# Mutating a minibinder against a bacterial calcium-binding protein

Target: MGQPREESDREHRIADEVIVDAYDSIERAMSWYYYLEAKLRFPFAASCIVRRQSSPLKVGERIEVVGLASEDECMSEVLVVVTRSETNLAVPLGQLKCDSGDEQTCRAVEDWHYWLARGYAF

Starting binder: SIEELEAAKERVRIEMKASFFEWLELKREAKRTGDPDVKRAVEEQRGYTYELWEILMALRGAILELERRQ

In silico complex, binder last:
């Protein structure tokens, strides 16, 4: 499978399973939240790929993702709960790459990254 | 109490999730069929889902205010 075919499949999956004609930021936020809730299997291993002022994670840091934050916490972006030194904290999913998880989990994380890369619309 | 508000928030959250998925199914049916009755149902379910979202946000705000006072 080449890169163009994989991107086309991802685009169709997002259009059909996530957005489904969502034209409103609240609707898109709910759509992404429930798609990710259904596809992510916890726990999974991840690593930090970008620094964020709102998060203490360092680039290259490996952590375990143990859950999705609640709907009301994900109003602006998807947040996941990670375990770090026996402490749970919420961090942006966009800050993380899936290192070890089943195919469905890692694909869903990649779908979110693809969406973020396309622009600012939630 | 904060406990009572958290319990109410959880009940609203569960209902909102159910409403969202009904709305999603109606959108898919409307896209497949073009049926104007289904399109009307889409808008009705959208309204209900957003109403529940507003209630959820109000409960969140009330909990945060009570936590601030403690």
């Amino acid at each position: 499978m080449g890169q163009p075919r994989e991107e086309s499949d991802r685009e169709h999956r997002i259009a059909d399973e996530v957005i489904v004609d969502a034209y409103d930021s609240i609707e898109r936020a709910m759509s992404w939240y429930y798609y990710l809730e259904a596809k992510l299997r916890f726990p999974f291993a991840a690593s930090c790929i970008v620094r964020r002022q709102s998060s203490p994670l360092k680039v290259g840091e490996r952590i375990e993702v143990v859950g999705l934050a609640s709907e009301d916490e994900c109003m602006s972006e998807v947040l996941v709960v990670v375990t770090r030194s026996e402490t749970n904290l919420a961090v942006p999913l966009g800050q993380l790459k899936c290192d070890s998880g089943d195919e469905q989990t890692c694909r869903a994380v990649e779908d979110w990254h693809y969406w973020l890369a396309r622009g600012y619309a939630f | 109490s904060i406990e009572e508000l958290e319990a109410a928030k959880e009940r609203v959250r569960i209902e909102m999730k159910a409403s969202f998925f009904e709305w999603l199914e109606l959108k898919r049916e409307a896209k497949r069929t073009g049926d104007p009755d289904v399109k009307r149902a889409v808008e009705e379910q959208r309204g209900y889902t957003y109403e529940l979202w507003e209630i959820l946000m109000a409960l969140r705000g009330a909990i945060l205010e009570l936590e601030r006072r403690q």

All structures and outcomes here are computed predictions of the interface, with no experiment behind them.

## Round 1: R28K, R46A, R60M

Q: The starting binder is our baseline. Its R28 (helix 1) hydrogen-bonds to the target's D16 backbone, while R46 and R60 (helix 2) form salt bridges with target D24 and D72. What consequence do these mutations have for binding?

A: Predicted binding becomes much weaker. K28 only grazes target V20, A46 loses contact, and M60 packs against D72 without a charge. Losing these polar links may add up.

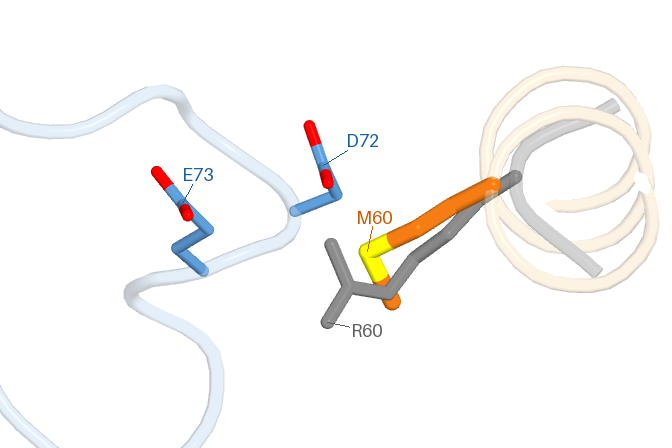
R60M beside target D72 and E73, with the old side chain gray, the new orange and the target blue. These views use one predicted model apiece and draw its polar contacts as dashes; some don't hold up in repeat predictions, and the text doesn't count them.

## Round 2: K9F, K31I, Y50F

Q: On helix 1, K9 pairs with target D72 and K31 grazes target D21. On helix 2, Y50 hydrogen-bonds to target D24 and the E27 backbone. Does this variant at least equal the baseline?

A: Yes, it roughly matches it in the prediction, so the baseline stays. F9 packs on D72, I31 makes little contact, and F50 still covers target D24 and I26. The ring at 50 may matter more than its hydroxyl.

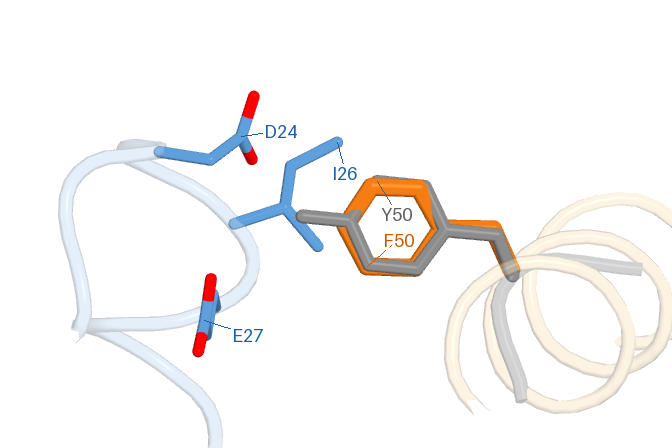
Y50F with target D24, I26 and E27.

## Round 3: R28H, K31H, M57I

Q: R28 bonds to the target's D16 backbone, K31 skims target D21, and M57 (helix 2) rests on target D72 and M75. What does this set do to binding?

A: Nothing notable; modelled binding holds steady, and the baseline stays. The histidines contribute little contact, while I57 keeps both partners. The bond from R28 looks dispensable.

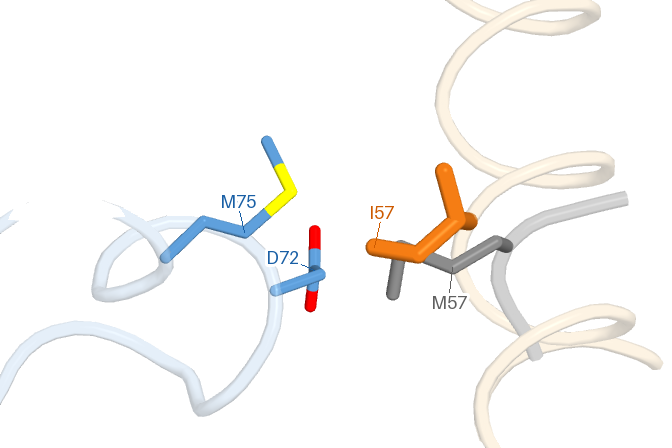
M57I with target D72 and M75.

## Round 4: K27M, Y50K, M57R

Q: K27 (helix 1) holds the target's V20 loop and pairs with target E27. Y50 covers target D24 and I26, and M57 covers D72 and M75. Briefly: these mutations and binding?

A: They are predicted to impair it. The binder shifts, and none of the new residues keeps a steady contact. Positive charge seems a poor substitute for packing, even near acids.

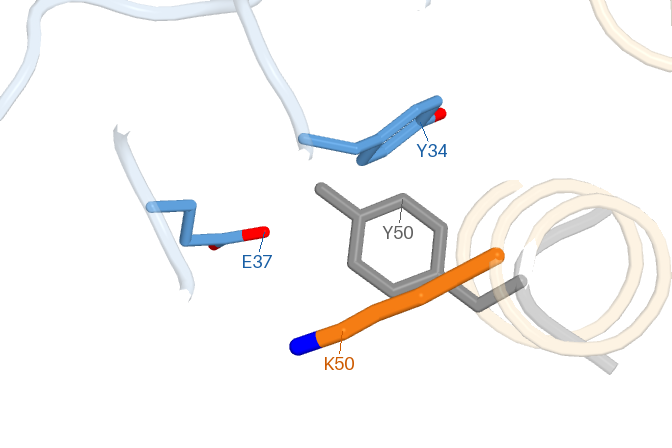
Y50K with target Y34 and E37, the old binder laid onto the new pose.

## Round 5: K9W, F20L, M57F

Q: K9 pairs with target D72, F20 (helix 1) lies across target M30, S31 and Y34, and M57 touches target D72 and M75. What consequence does this trio have?

A: Computed binding becomes weaker. W9 only brushes target E71, and L20 loses S31, although F57 adds E71. The smaller leucine may cover the target helix less well.

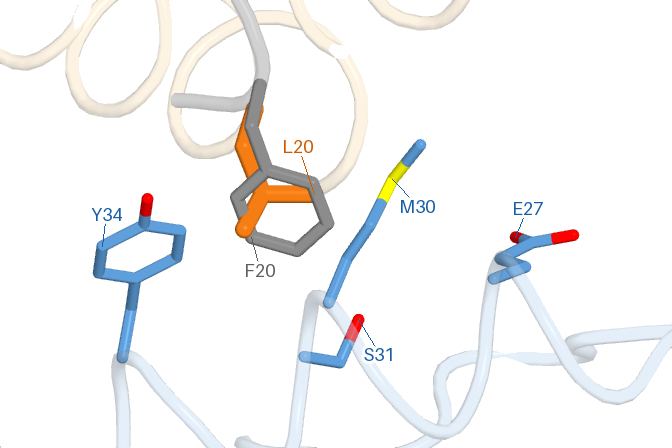
F20L with target E27, M30, S31 and Y34.

## Round 6: F21S, T49S, Y50L

Q: F21 (helix 1) packs on target Y34, T49 (helix 2) on target M30, and Y50 on target D24 and I26. Does this variant clear the baseline's bar?

A: No, it is predicted to fall far short. Both serines lose contact, and L50 hardly reaches target I26 and M30. Shrinking these side chains probably leaves hydrophobic surface uncovered.

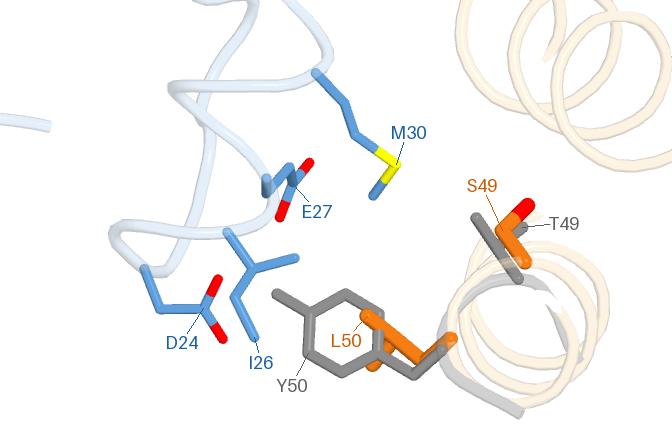
Y50L and T49S with target D24, I26, E27 and M30.

## Round 7: K9L, K17H, R46K

Q: K9, K17 (helix 1) and R46 pair with target D72, E37 and D24 respectively, and K17 also lies on target Y34. What do these mutations do to binding?

A: They weaken it in the model. L9 loses contact, while H17 and K46 only graze their partners. All three salt bridges disappear, a plausible cause.

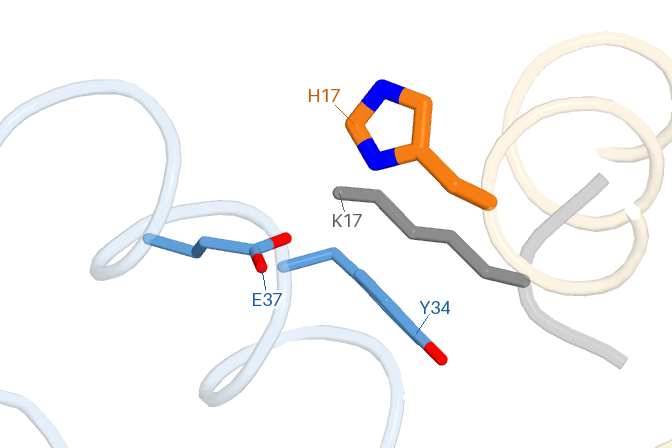
K17H with target Y34 and E37.

## Round 8: K17Y, T49S, W53K

Q: K17 meets target Y34 and E37, T49 touches target M30, and W53 (helix 2) spans target I26, M30, E71 and M75. Briefly: the effect on binding?

A: A large predicted loss. The binder cannot be placed reliably, so its new contacts are unknown. Lysine may be ill suited to the largely hydrophobic patch under 53.

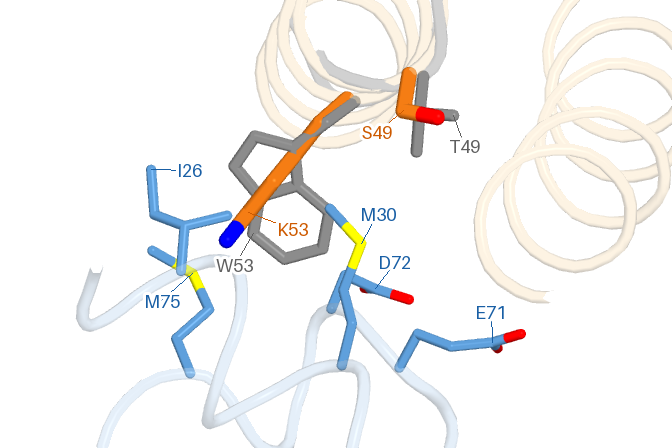
W53K and T49S with target I26, M30, E71, D72 and M75, the variant laid onto the earlier pose.

## Round 9: K17M, R46N, W53K

Q: K17 and R46 pair with target E37 and D24, and W53 covers the patch around target M30. What consequence follows for binding?

A: Predicted binding becomes much weaker, again without a trustworthy pose. This round and the previous one both introduce K53 and remove K17, so either could be responsible.

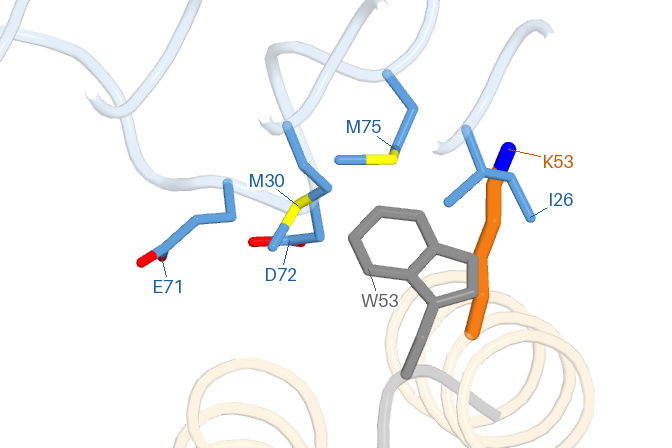
W53K with target I26, M30, E71, D72 and M75.

## Round 10: L24F, R28L, K31R

Q: Along helix 1, L24 packs on target V20, R28 bonds to the target's D16 backbone, and K31 skims target D21. Is this variant at least as good as the baseline?

A: Yes, it is predicted to surpass it, and all three mutations carry forward. F24 covers target E17 and V20, L28 joins it on V20, and R31 bridges D16 and D21. Surrounding the valine with nonpolar groups while pairing the nearby acids likely helps.

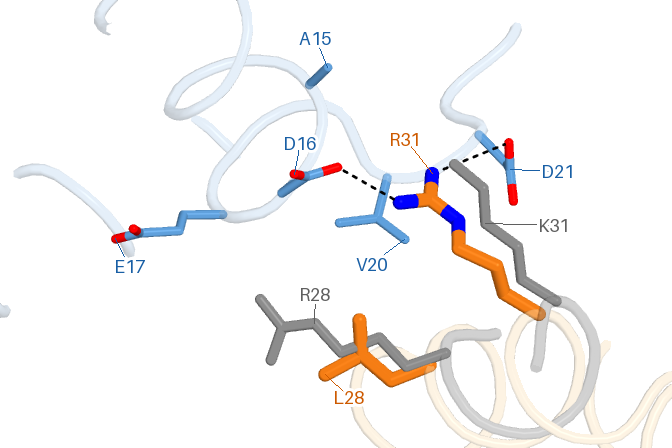
K31R and R28L with target A15, D16, E17, V20 and D21.

## Round 11: R13M, K17A, K27P

Q: On helix 1, R13, K17 and K27 pair with target E71, E37 and E27. What does replacing them do to binding?

A: It sharply weakens modelled binding, and no dependable pose emerges. The charges for those salt bridges are gone, and proline may also distort the helix.

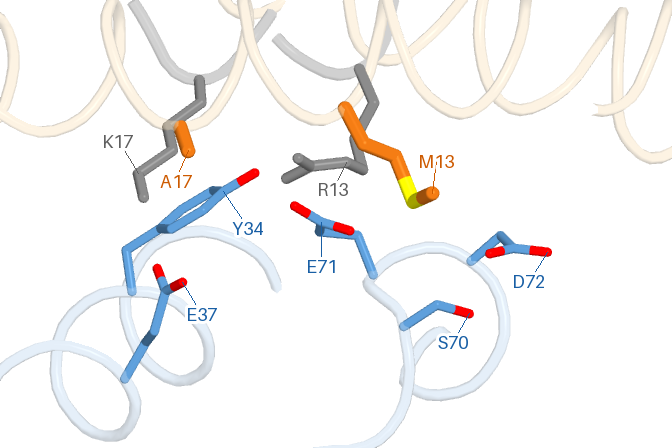
R13M and K17A with target Y34, E37, S70, E71 and D72.

## Round 12: K9E, R31S, R60E

Q: K9 and R60 both pair with target D72, and R31 with target D16 and D21. Briefly: these mutations and binding?

A: They are expected to impair it greatly. S31 loses contact, and both glutamates sit near D72, where like charges probably repel.

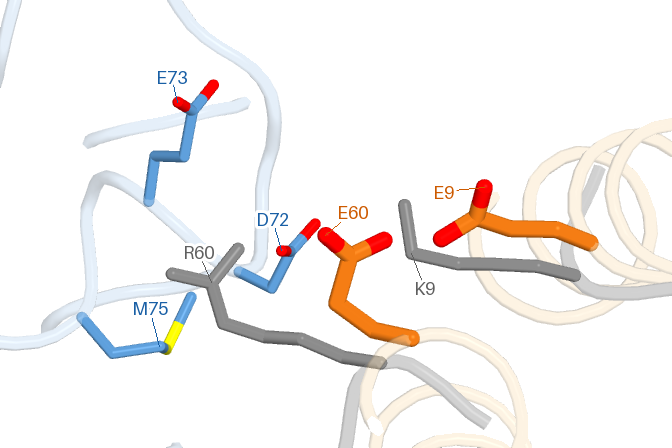
R60E and K9E with target D72, E73 and M75.

## Round 13: W23L, W53H, R60Y

Q: W23 (helix 1) packs on target E27, W53 on target I26, M30 and M75, and R60 pairs with target D72. What consequence do these mutations have?

A: Predicted binding becomes stronger, and all three enter the baseline. L23 hardly touches E27, H53 keeps I26 and M75, and Y60 lies on D72 and E73. Binder K27 gains a bond to the target's I19 backbone. Smaller residues at 23 and 53 may let the helices settle, though no single mutation can be credited.

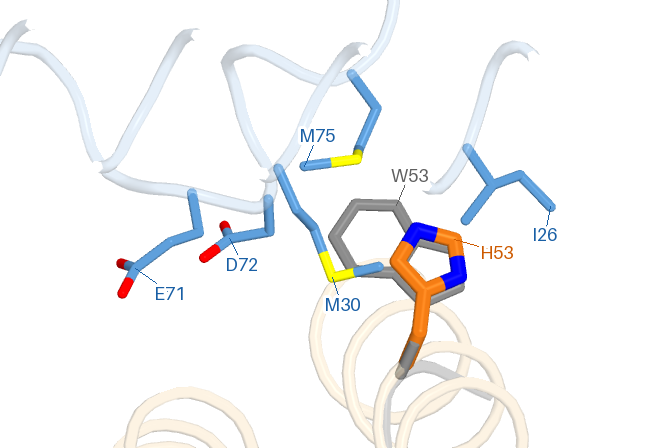
W53H with target I26, M30, E71, D72 and M75.

## Round 14: R13N, L28I, L56H

Q: R13 pairs with target E71, L28 packs on target V20, and L56 (helix 2) on target D72. Does this variant match the baseline or better?

A: No, it falls short in the prediction. N13 and H56 hydrogen-bond to E71 and D72, while I28 only skims V20. The new bonds apparently fail to repay the lost salt bridge and packing.

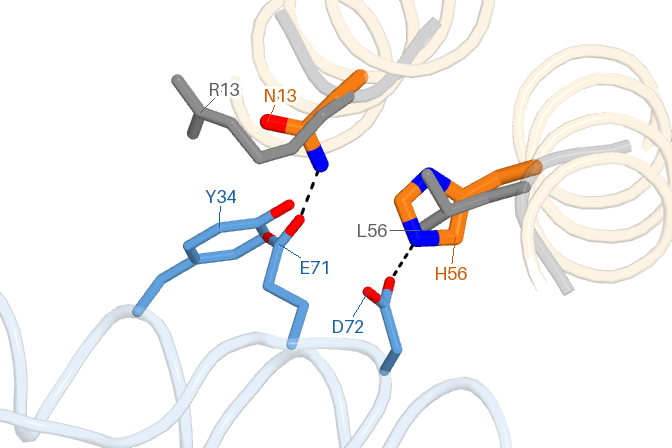
L56H and R13N with target Y34, E71 and D72.

## Round 15: K9N, R31E, Y50R

Q: K9 pairs with target D72, R31 with target D16 and D21, and Y50 covers target D24, I26, E27 and M30. What does this set do to binding?

A: It greatly weakens computed binding. N9 hydrogen-bonds to D72, and R50 pairs with D24 and E27, but E31 forfeits its salt bridges. An acid facing that acidic stretch and the missing ring at 50 are both plausible causes.

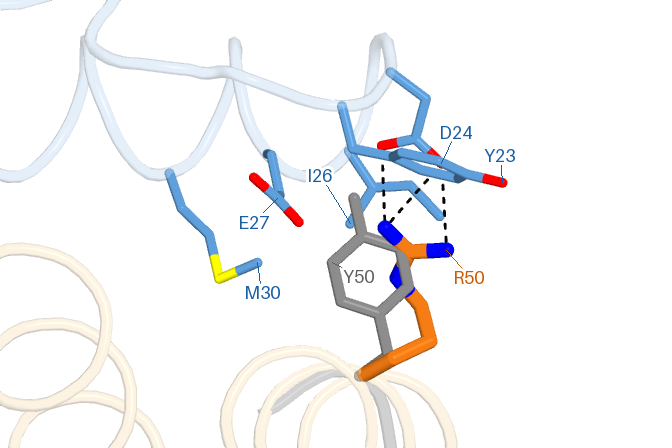
Y50R with target Y23, D24, I26, E27 and M30.

## Round 16: F24Y, L28F, L56K

Q: F24 and L28 pack on target V20, F24 also on target E17, and L56 on target D72. Briefly: the effect on binding?

A: It is predicted to suffer. Y24 bonds to the target's E17 and V18 backbone, F28 stays on V20, and K56 pairs with D72. These contacts do not explain the drop, but binder M16 and Y50 both lose their packing on target M30, which might.

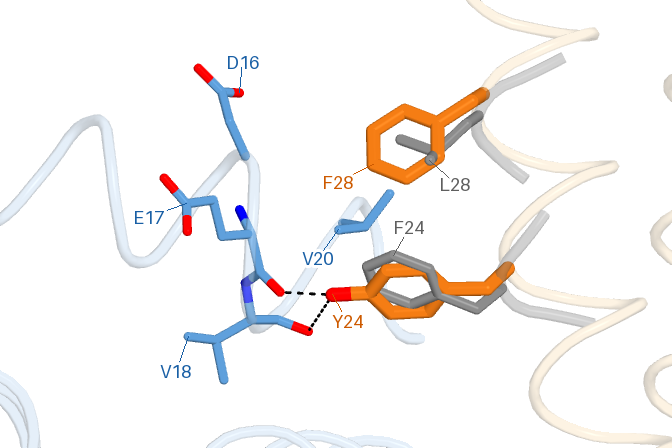
F24Y and L28F with target D16, E17, V18 and V20.

## Round 17: R31K, T49F, Y60K

Q: R31 bridges target D16 and D21, T49 touches target M30, and Y60 lies on target D72 and E73. What consequence do these mutations have?

A: Essentially none; predicted binding is unchanged, and the baseline stays. K31 keeps only D16, F49 adds target I26, and K60 pairs with D72. Gains and losses may cancel.

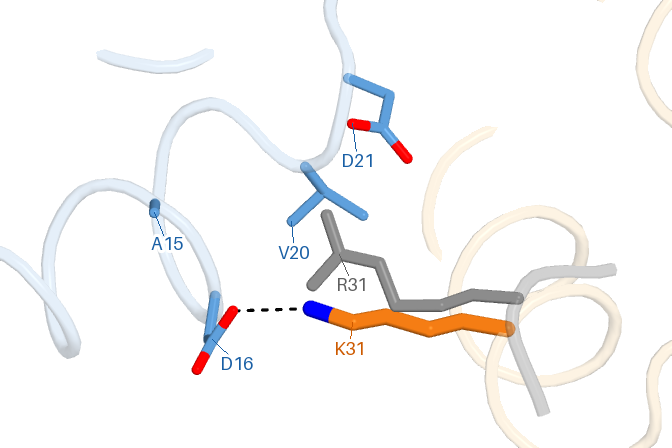
R31K with target A15, D16, V20 and D21.

## Round 18: L28F, R46N, H53K

Q: L28 packs on target V20, R46 now meets target Y23 and E27, and H53 rests on target I26 and M75. Does this variant clear the bar?

A: No, it is predicted to fall far short, and its placement is uncertain. Every variant with K53 behaves this way, including this one that keeps K17, which suggests the patch disfavors lysine.

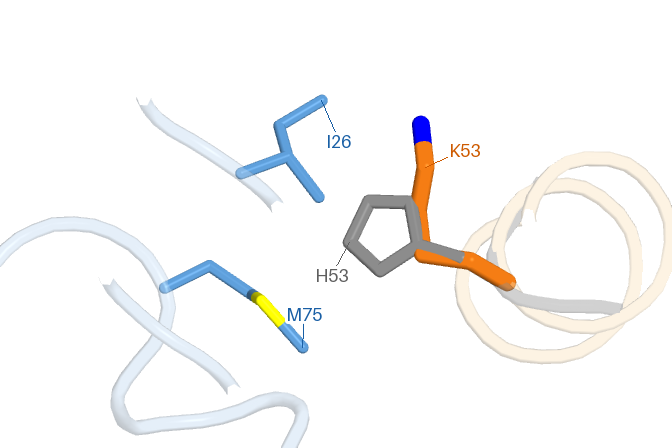
H53K with target I26 and M75.

## What this target wants

The best design comes from round 13 and carries W23L, L24F, R28L, K31R, W53H and R60Y. It is predicted to bind better than the start, with a confidently modelled interface.

Final binder: SIEELEAAKERVRIEMKASFFELFELKLEARRTGDPDVKRAVEEQRGYTYELHEILMALYGAILELERRQ

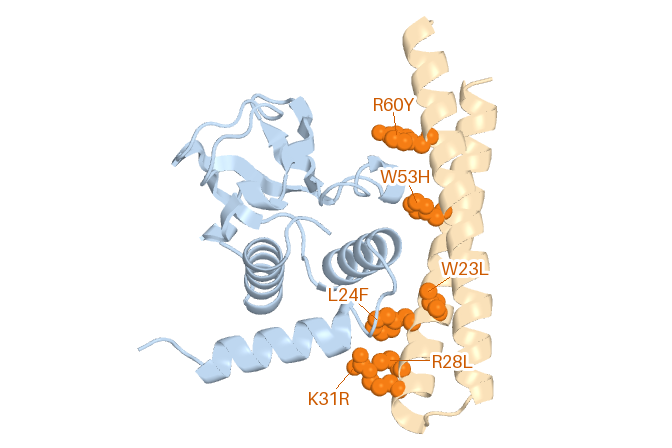
The final complex, with the target pale blue, the binder pale orange and the mutated side chains as orange spheres.

The predictions favor nonpolar packing ringed by positive charge, although mutations always come in groups, so each preference is an inference. Binder F20 and F21 cover target Y34, while F24 and L28 enclose target V20. Rings at binder 50 (tyrosine or phenylalanine) and 53 (histidine or tryptophan) suit the surface around target I26, with nonpolar residues at 56 and 57 near target D72.

Around the edge, the models favor binder R13, K17, K27, R31 and R46 facing the target's acids. Position 60 accepts tyrosine, arginine or lysine. They disfavor acids at binder 9, 31 and 60, lysine at 53, proline at 27, and trading the rings at 20, 21 and 50 for smaller or charged side chains.